A binder for this site on a DUF3006 domain-containing protein from Bacillota had to match several kinds of surface at once: strands bearing acidic side chains, a helix rich in polar and basic ones, and a loop where an aromatic ring lay beside a run of positive charges.

The target sequence was: MLVIDRIEGGIAVCETEDGRRELPLAGLPAGVREGDCLVCVDGSWQIDREETLRRRQQNHSRTAGLFRRKSREQSE

The starting design, a 71-residue minibinder, was: SNPLAGYTLEEAMEGMRNLMREQKKMEEKFRRLAKEGGKLSKAERKEEREMRFALSDMFPITEEYIRKLLQ

Predicted complex (target, then binder):
């Protein structure tokens, strides 16, 4: 399994347990984005949708403190 | 559904500015760590990658939310 770190110039730069790896974007499923997790199934790369969603949800929580709501009338 | 539901335009725009500032801070921090030691630890690389993904993901989400509020 690998995570797409960056997409530039038709190349997906990926991170794996063993380091950085570059894959041609044309060899990956249509619609891949940075942060997608890929697994190799029967010689082809596929999006691991469940793991991708889980990681995105975790990552969104990292930015929670950057968005502030003004409390109106609230003090509890 | 939308993580920004209920935010005002002003709050969403401030969030966008905060995303931009945080992205800059993280890039500089990790550039310095790599320069000083020549490499980041496994934990530091994971932290940099995950924060960068969070920021990259939240930019289009926030832009779209602001766009809808301006309609």
């Amino acid at each position: 399994m690998l995570v797409i770190d960056r997409i530039e110039g038709g190349i997906a730069v990926c991170e794996t347990e063993d380091g950085r790896r570059e894959l041609p974007l044309a060899g990956l499923p249509a619609g891949v984005r940075e942060g997608d997790c890929l697994v190799c199934v029967d010689g082809s790369w596929q999006i691991d949708r469940e793991e991708t969603l889980r990681r995105r949800q975790q990552n969104h929580s990292r930015t929670a403190g950057l968005f502030r709501r003004k409390s109106r009338e609230q003090s509890e | 559904s939308n993580p920004l539901a209920g935010y005002t335009l002003e709050e969403a725009m401030e969030g966008m500015r905060n995303l931009m500032r945080e992205q800059k801070k993280m890039e500089e921090k990790f550039r310095r760590l790599a320069k000083e030691g020549g490499k980041l630890s496994k934990a530091e690389r994971k932290e940099e990658r995950e924060m960068r993904f969070a920021l990259s993901d939240m930019f289009p989400i926030t832009e779209e939310y602001i766009r809808k509020l301006l309609q």

All structures and effects on binding were computed rather than measured.

In the starting model, the binder's opening loop and first helix lay against target Thr63, Leu66, Phe67 and Arg69. Its second helix ran along the target helix and reached the strands around target Asp5 and Glu15. Each trial altered the best design so far, called the parent.

Trial 1 introduced E22Q/E47D, and the variant was predicted to perform better against the target than the parent. In the binder's first helix, Gln22 rested against target Leu66 as the glutamate had, while in the second, Asp47 kept the salt bridge to target Arg62. A neutral amide may be easier than a carboxylate to place beside a leucine, but the unchanged contacts did not explain the gain or assign it to either change. Both were carried forward.

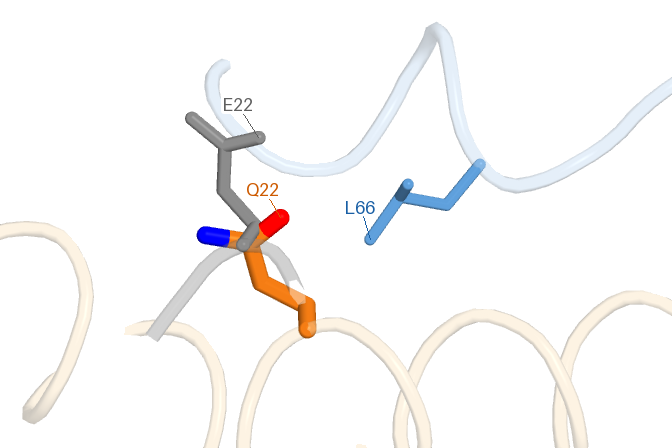
E22Q is shown beside target Leu66, with the old side chain in gray, the new one in orange and the target in blue. Only one of the repeated predictions is pictured each time, with dashes for its possible hydrogen bonds; the description keeps to bonds found in a majority of the models.

Trial 2 made E11T/M58S, and relative to the new parent, predicted binding deteriorated sharply. Binder Glu11 had lain against target Arg69, hydrogen-bonded to the backbone of Lys70 and paired with Arg72. Binder Met58 had nestled among target His60, Thr63 and Phe67. The variant could not be placed reliably on the target, perhaps because the shorter side chains fell short of these partners.

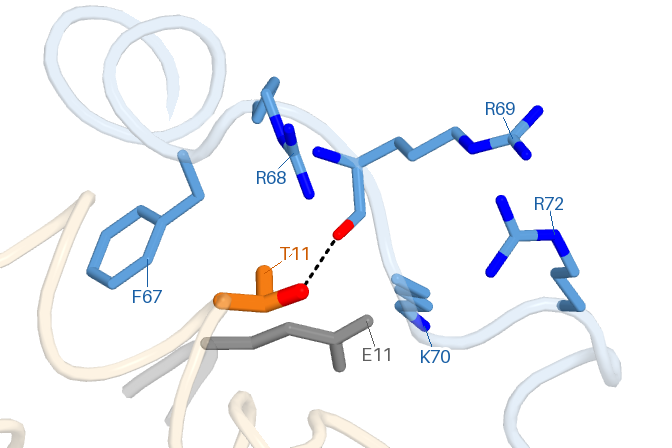
E11T is shown with target Phe67, Arg68, Arg69, Lys70 and Arg72.

In trial 3, the F30G/A54L changes were predicted to hurt binding badly. Binder position 30 had no lasting target contact before or after. Binder Ala54 had touched target Asn59; leucine reached His60 as well, and the backbone of binder Glu50 gained a hydrogen bond to that asparagine. However, binder Asn18 and Gln22 lost their packing against target Leu66, as did binder Leu19 against target Thr63. The larger side chain may have levered the first helix away, or glycine may have loosened that helix.

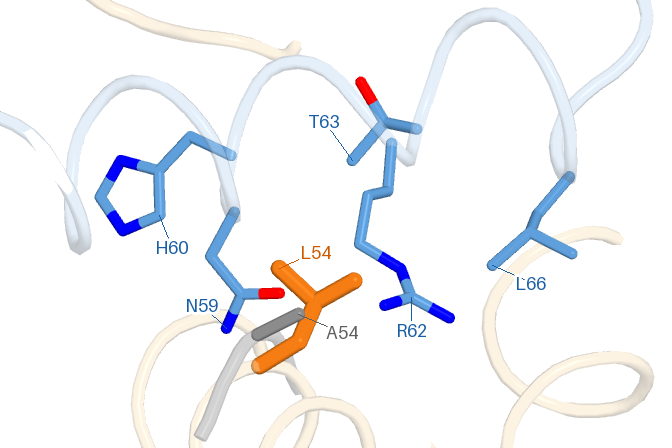
A54L is shown with target Asn59, His60, Arg62, Thr63 and Leu66.

The Y7W/R52W variant of trial 4 was computed to perform far worse than the parent. In the binder's loop, Tyr7 had leaned on target Phe67 and Arg69. In its second helix, Arg52 had formed salt bridges with target Asp5 and Glu34 and a hydrogen bond to the Asp5 backbone. No dependable complex emerged. Tryptophan cannot supply arginine's charge, which was a plausible cause, although extra bulk in the loop may also have counted.

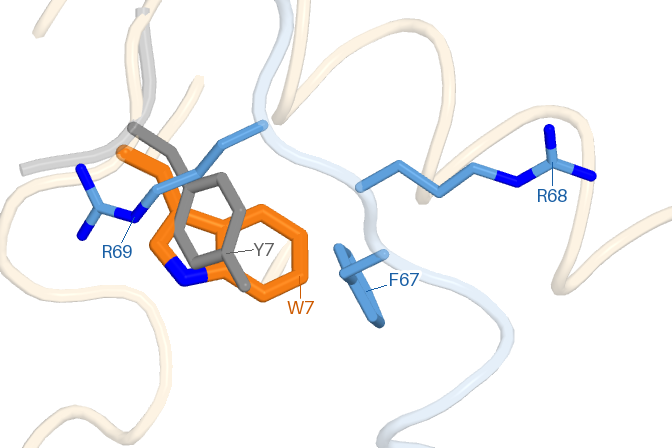
Y7W is shown near target Phe67, Arg68 and Arg69, with the variant laid onto the parent's pose.

With D57E/P60A in trial 5, modelled binding fell far below the parent's. Binder Asp57 had bridged target Arg33 and Arg56 while both packing against and hydrogen-bonding to target His60. Binder Pro60 had no regular partner. The variant's position was uncertain, so either explanation remained open: an extra methylene may have misplaced the carboxylate, or removing proline may have reshaped the second helix.

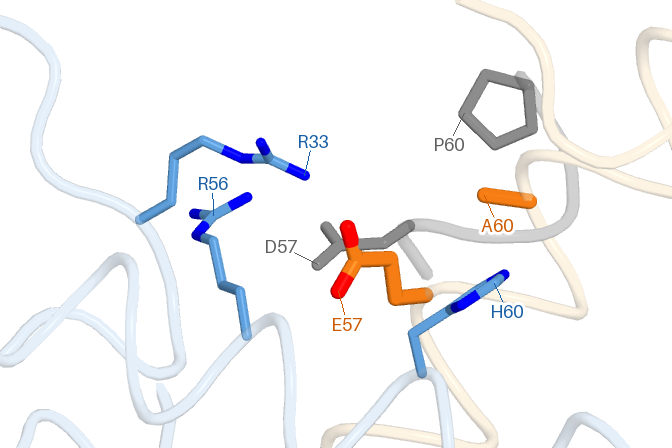
D57E/P60A is shown with target Arg33, Arg56 and His60.

The L4I/L19D changes of trial 6 greatly weakened predicted binding. Both binder leucines had touched target Phe67, and Leu19 had also met target Thr63. The modelling found no convincing arrangement for the variant. Putting a carboxylate against an aromatic ring and away from water was probably the more costly change, though it was not tested alone.

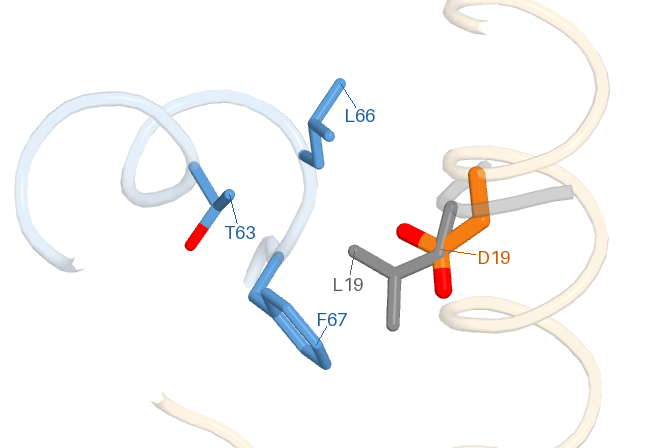
L19D is shown near target Thr63, Leu66 and Phe67, with the variant superimposed on the parent's pose.

In trial 7, the E10H/Q22M variant was expected to bind far less well than the parent. Binder Glu10 had formed a salt bridge with target Lys70, whereas histidine found no stable partner. Binder Met22 retained the contact with target Leu66. The lost charge pair was the visible difference and the likelier cause, but an effect of methionine could not be excluded.

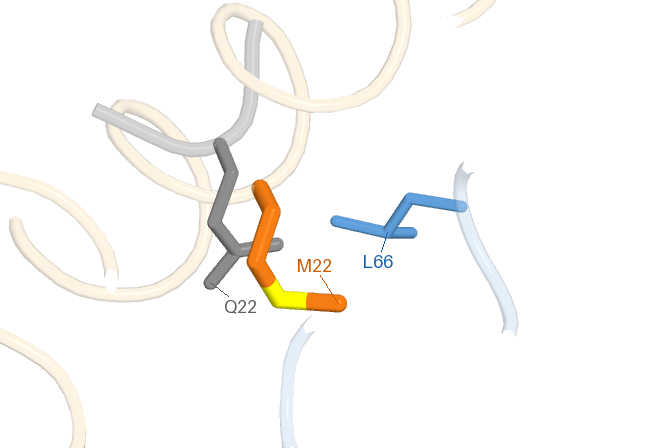
Q22M is shown beside target Leu66.

Trial 8 brought E50S/R52N, and computed binding declined steeply from the parent's. Binder Glu50 had packed against target Asn59 and Arg62 and formed a salt bridge with the latter; serine hydrogen-bonded to both instead. Binder Asn52 gave up the arginine's links to target Asp5 and Glu34. Neutral polar groups seemed poor substitutes for charge pairs, even though like charges no longer sat close to target Arg6 and Arg62.

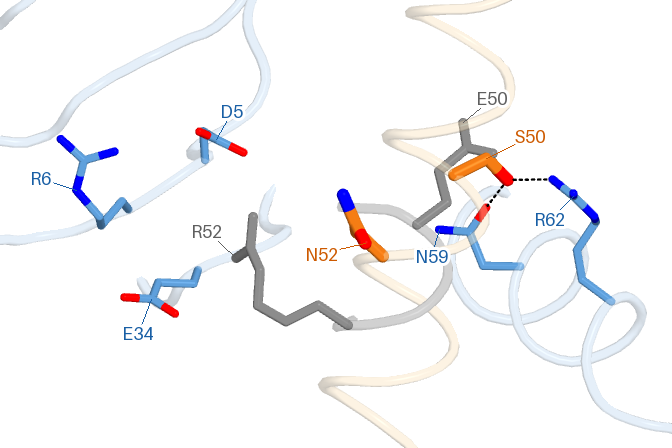
E50S/R52N is shown with target Asp5, Arg6, Glu34, Asn59 and Arg62.

In trial 9, R49L/R52Y was predicted to harm binding severely. Binder Arg49 had lain against target Asp5 and Glu15, next to the salt bridges made by binder Arg52. Neither replacement kept hold of the target, and the binder shifted. Its Pro3 met target His60, while its Asp47 lost target Arg62 and its Glu50 no longer packed against target Asn59. This suggested that the arginines had helped fix the second helix over the acidic patch.

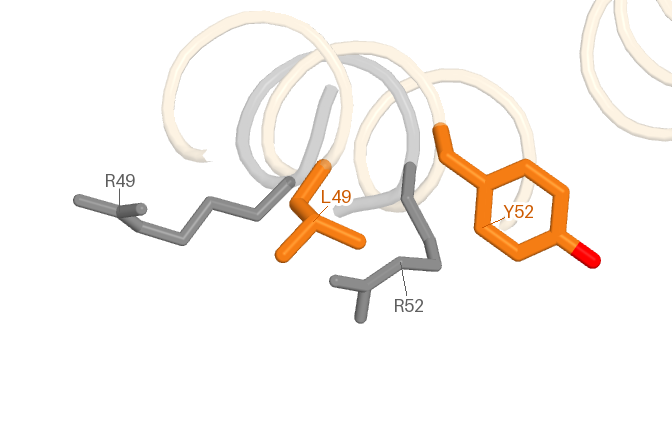
R49L/R52Y is shown with the old binder laid onto the new pose and no target residue near enough to draw.

The L4E/D47V variant of trial 10 performed far worse than the parent in the prediction. Binder Leu4 had covered target Phe67, and binder Asp47 had paired with target Arg62. The changes put a charge at a nonpolar contact and a branched residue that helices tolerate poorly at a charged one. With no trustworthy structure for the variant, their effects could not be separated.

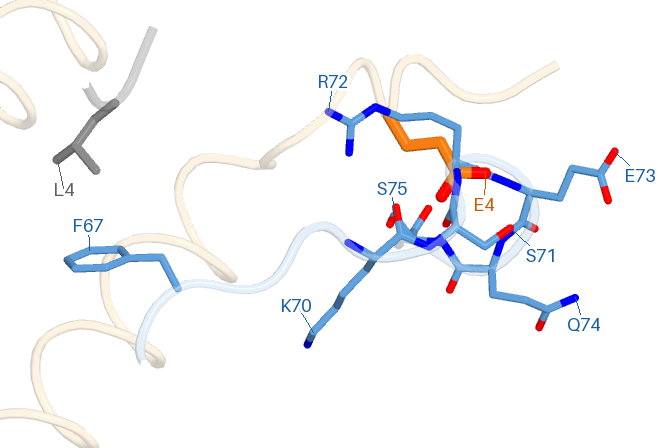
L4E is shown with target Phe67 and Lys70 through Ser75, the variant overlaid on the parent's pose.

Trial 11 combined E10N/D57E, and predicted binding again deteriorated greatly. The parent had used Glu10 to engage target Lys70, and Asp57 to engage target Arg33, Arg56 and His60; the variant had no well-defined placement. Glutamate at binder position 57 had now fared badly with different companions, suggesting that length mattered there. Yet removal of the charge at position 10 had also accompanied an earlier large loss.

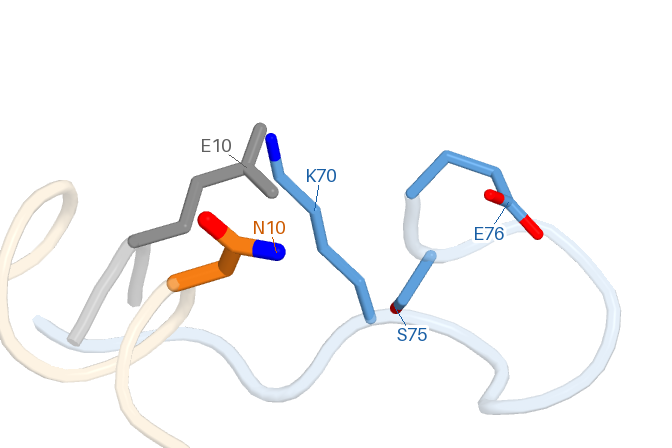
E10N is shown near target Lys70, Ser75 and Glu76, with the variant set onto the parent's pose.

The L19I/E50L changes in trial 12 were computed to hurt binding heavily. Isoleucine kept the nonpolar character of binder Leu19 but altered a shape that had fitted target Thr63 and Phe67. Leucine at binder position 50 removed the carboxylate that had paired with target Arg62. The complex could not be modelled with confidence, so the missing salt bridge was only a likely contributor.

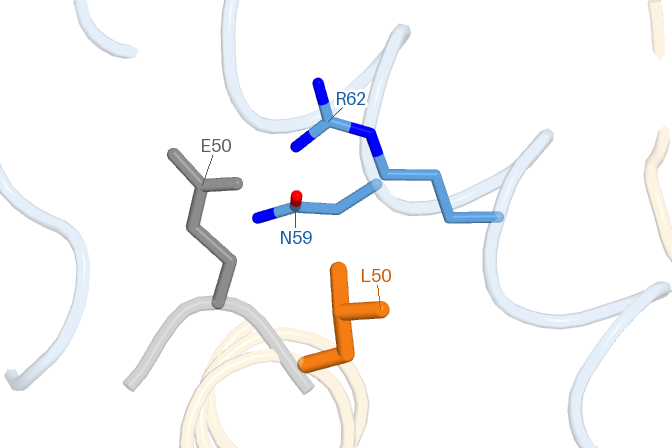
E50L is shown with target Asn59 and Arg62.

In trial 13, the R45K/L55I variant was predicted to perform worse than the parent. Binder Arg45 had been near the like charge of target Arg20, while lysine made no persistent contact. Binder position 55 only grazed target Thr63, whether leucine or isoleucine. These contacts did not account for the decline.

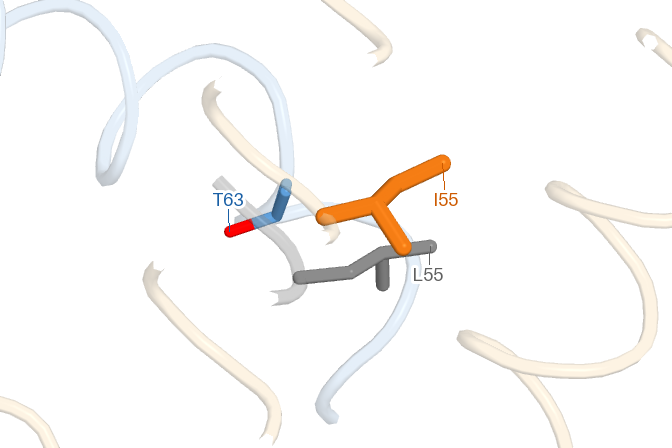
L55I is shown beside target Thr63.

For E50D/F53Y in trial 14, expected binding dropped far below that of the parent. Binder Glu50 had reached target Asn59 and Arg62, and binder Phe53 had lain across target Asp5, Glu34 and Gly35. Both changes were conservative, yet no reliable bound structure resulted. Aspartate may have been too short, or the tyrosine hydroxyl may have lacked room.

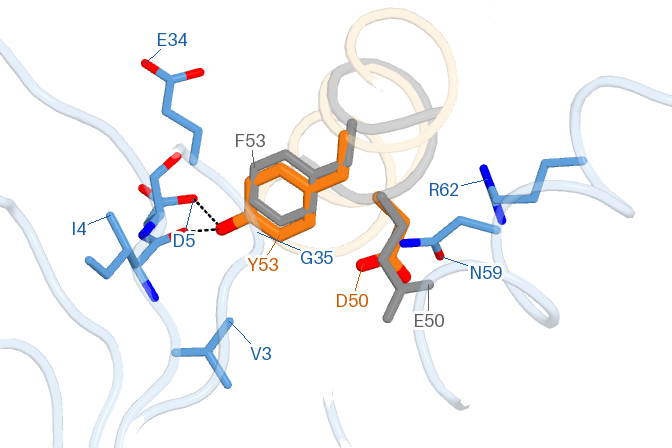
E50D/F53Y is shown with target Val3, Ile4, Asp5, Glu34, Gly35, Asn59 and Arg62.

In trial 15, the E48S/E50L changes were strongly detrimental to predicted binding. Binder Glu48 had sat near target Asp5, so serine could in principle have eased a repulsion. Binder Leu50, however, could not form the salt bridge to target Arg62, and the variant's placement was unresolved. Every replacement of binder Glu50 had come with a large loss, consistent with a need for both its charge and its reach.

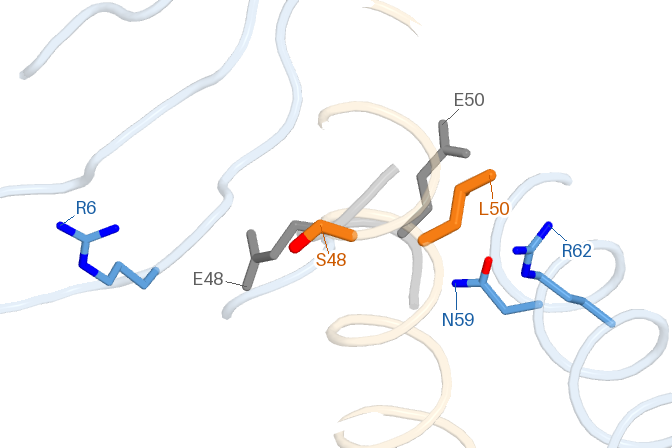
E48S/E50L is shown with target Arg6, Asn59 and Arg62.

The Y7L/D47E variant of trial 16 was predicted to perform better than the parent. Binder Leu7 kept the tyrosine's contacts with target Phe67 and Arg69, and binder Pro3 now joined it against the phenylalanine. The restored binder Glu47 did not maintain the salt bridge to target Arg62, and binder Met51 also left that arginine. The smaller leucine may have let the loop close more snugly around the target's ring, although neither change was isolated. Both were kept.

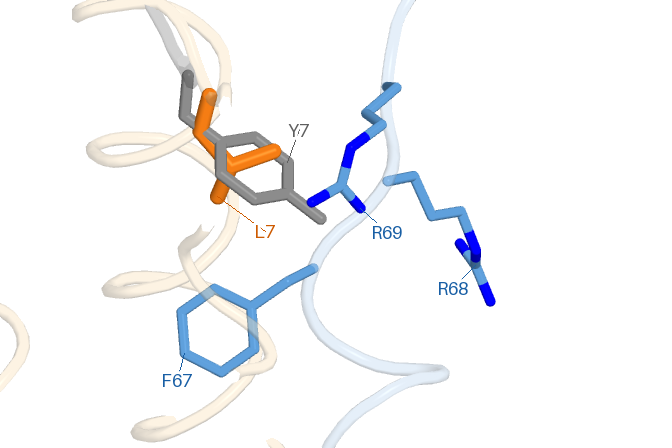
Y7L is shown with target Phe67, Arg68 and Arg69.

This variant was the best design overall and was predicted to bind far better than the starting one, with a confidently modelled interface. Because position 47 had returned to glutamate, it differed from the start only by Y7L/E22Q.

Its sequence was: SNPLAGLTLEEAMEGMRNLMRQQKKMEEKFRRLAKEGGKLSKAERKEEREMRFALSDMFPITEEYIRKLLQ

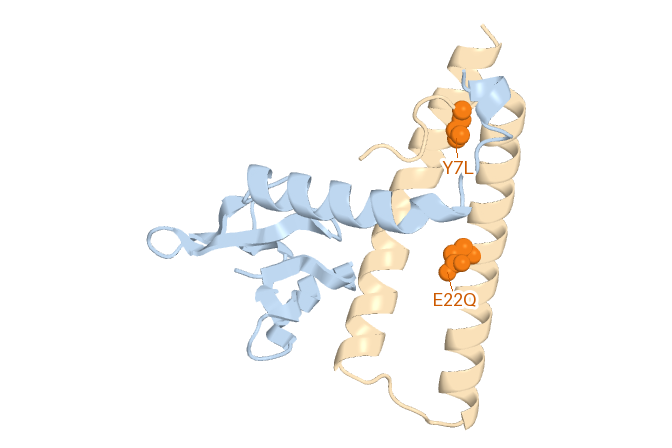
The final complex is shown with the target in pale blue, the binder in pale orange and the side chains that differ from the start as orange spheres.

The predictions favored a nonpolar enclosure for target Phe67, built from binder Pro3, Leu4, Leu7, Leu19 and Met58 together with Thr62. Beside it, the neutral amides of binder Asn18 and Gln22 met target Leu66, and binder Glu10 and Glu11 engaged the basic loop at target Arg69 and Lys70. Along the second helix, they favored complementary charges of suitable length: arginines at binder positions 49 and 52 for target Asp5, Glu15 and Glu34, glutamate at 50 for target Arg62, and aspartate at 57 for target Arg33, Arg56 and His60. Phenylalanine at binder position 53 and a small residue at 54 completed this face, whereas the salt bridge from position 47 appeared dispensable.

Since changes came in pairs, these preferences remained inferences. The predictions weighed against placing charged or small polar residues in the enclosure around target Phe67, neutralizing binder positions 10, 11, 49, 50 or 52, adding bulk at 53 or 54, and treating aspartate and glutamate as interchangeable at 50 and 57.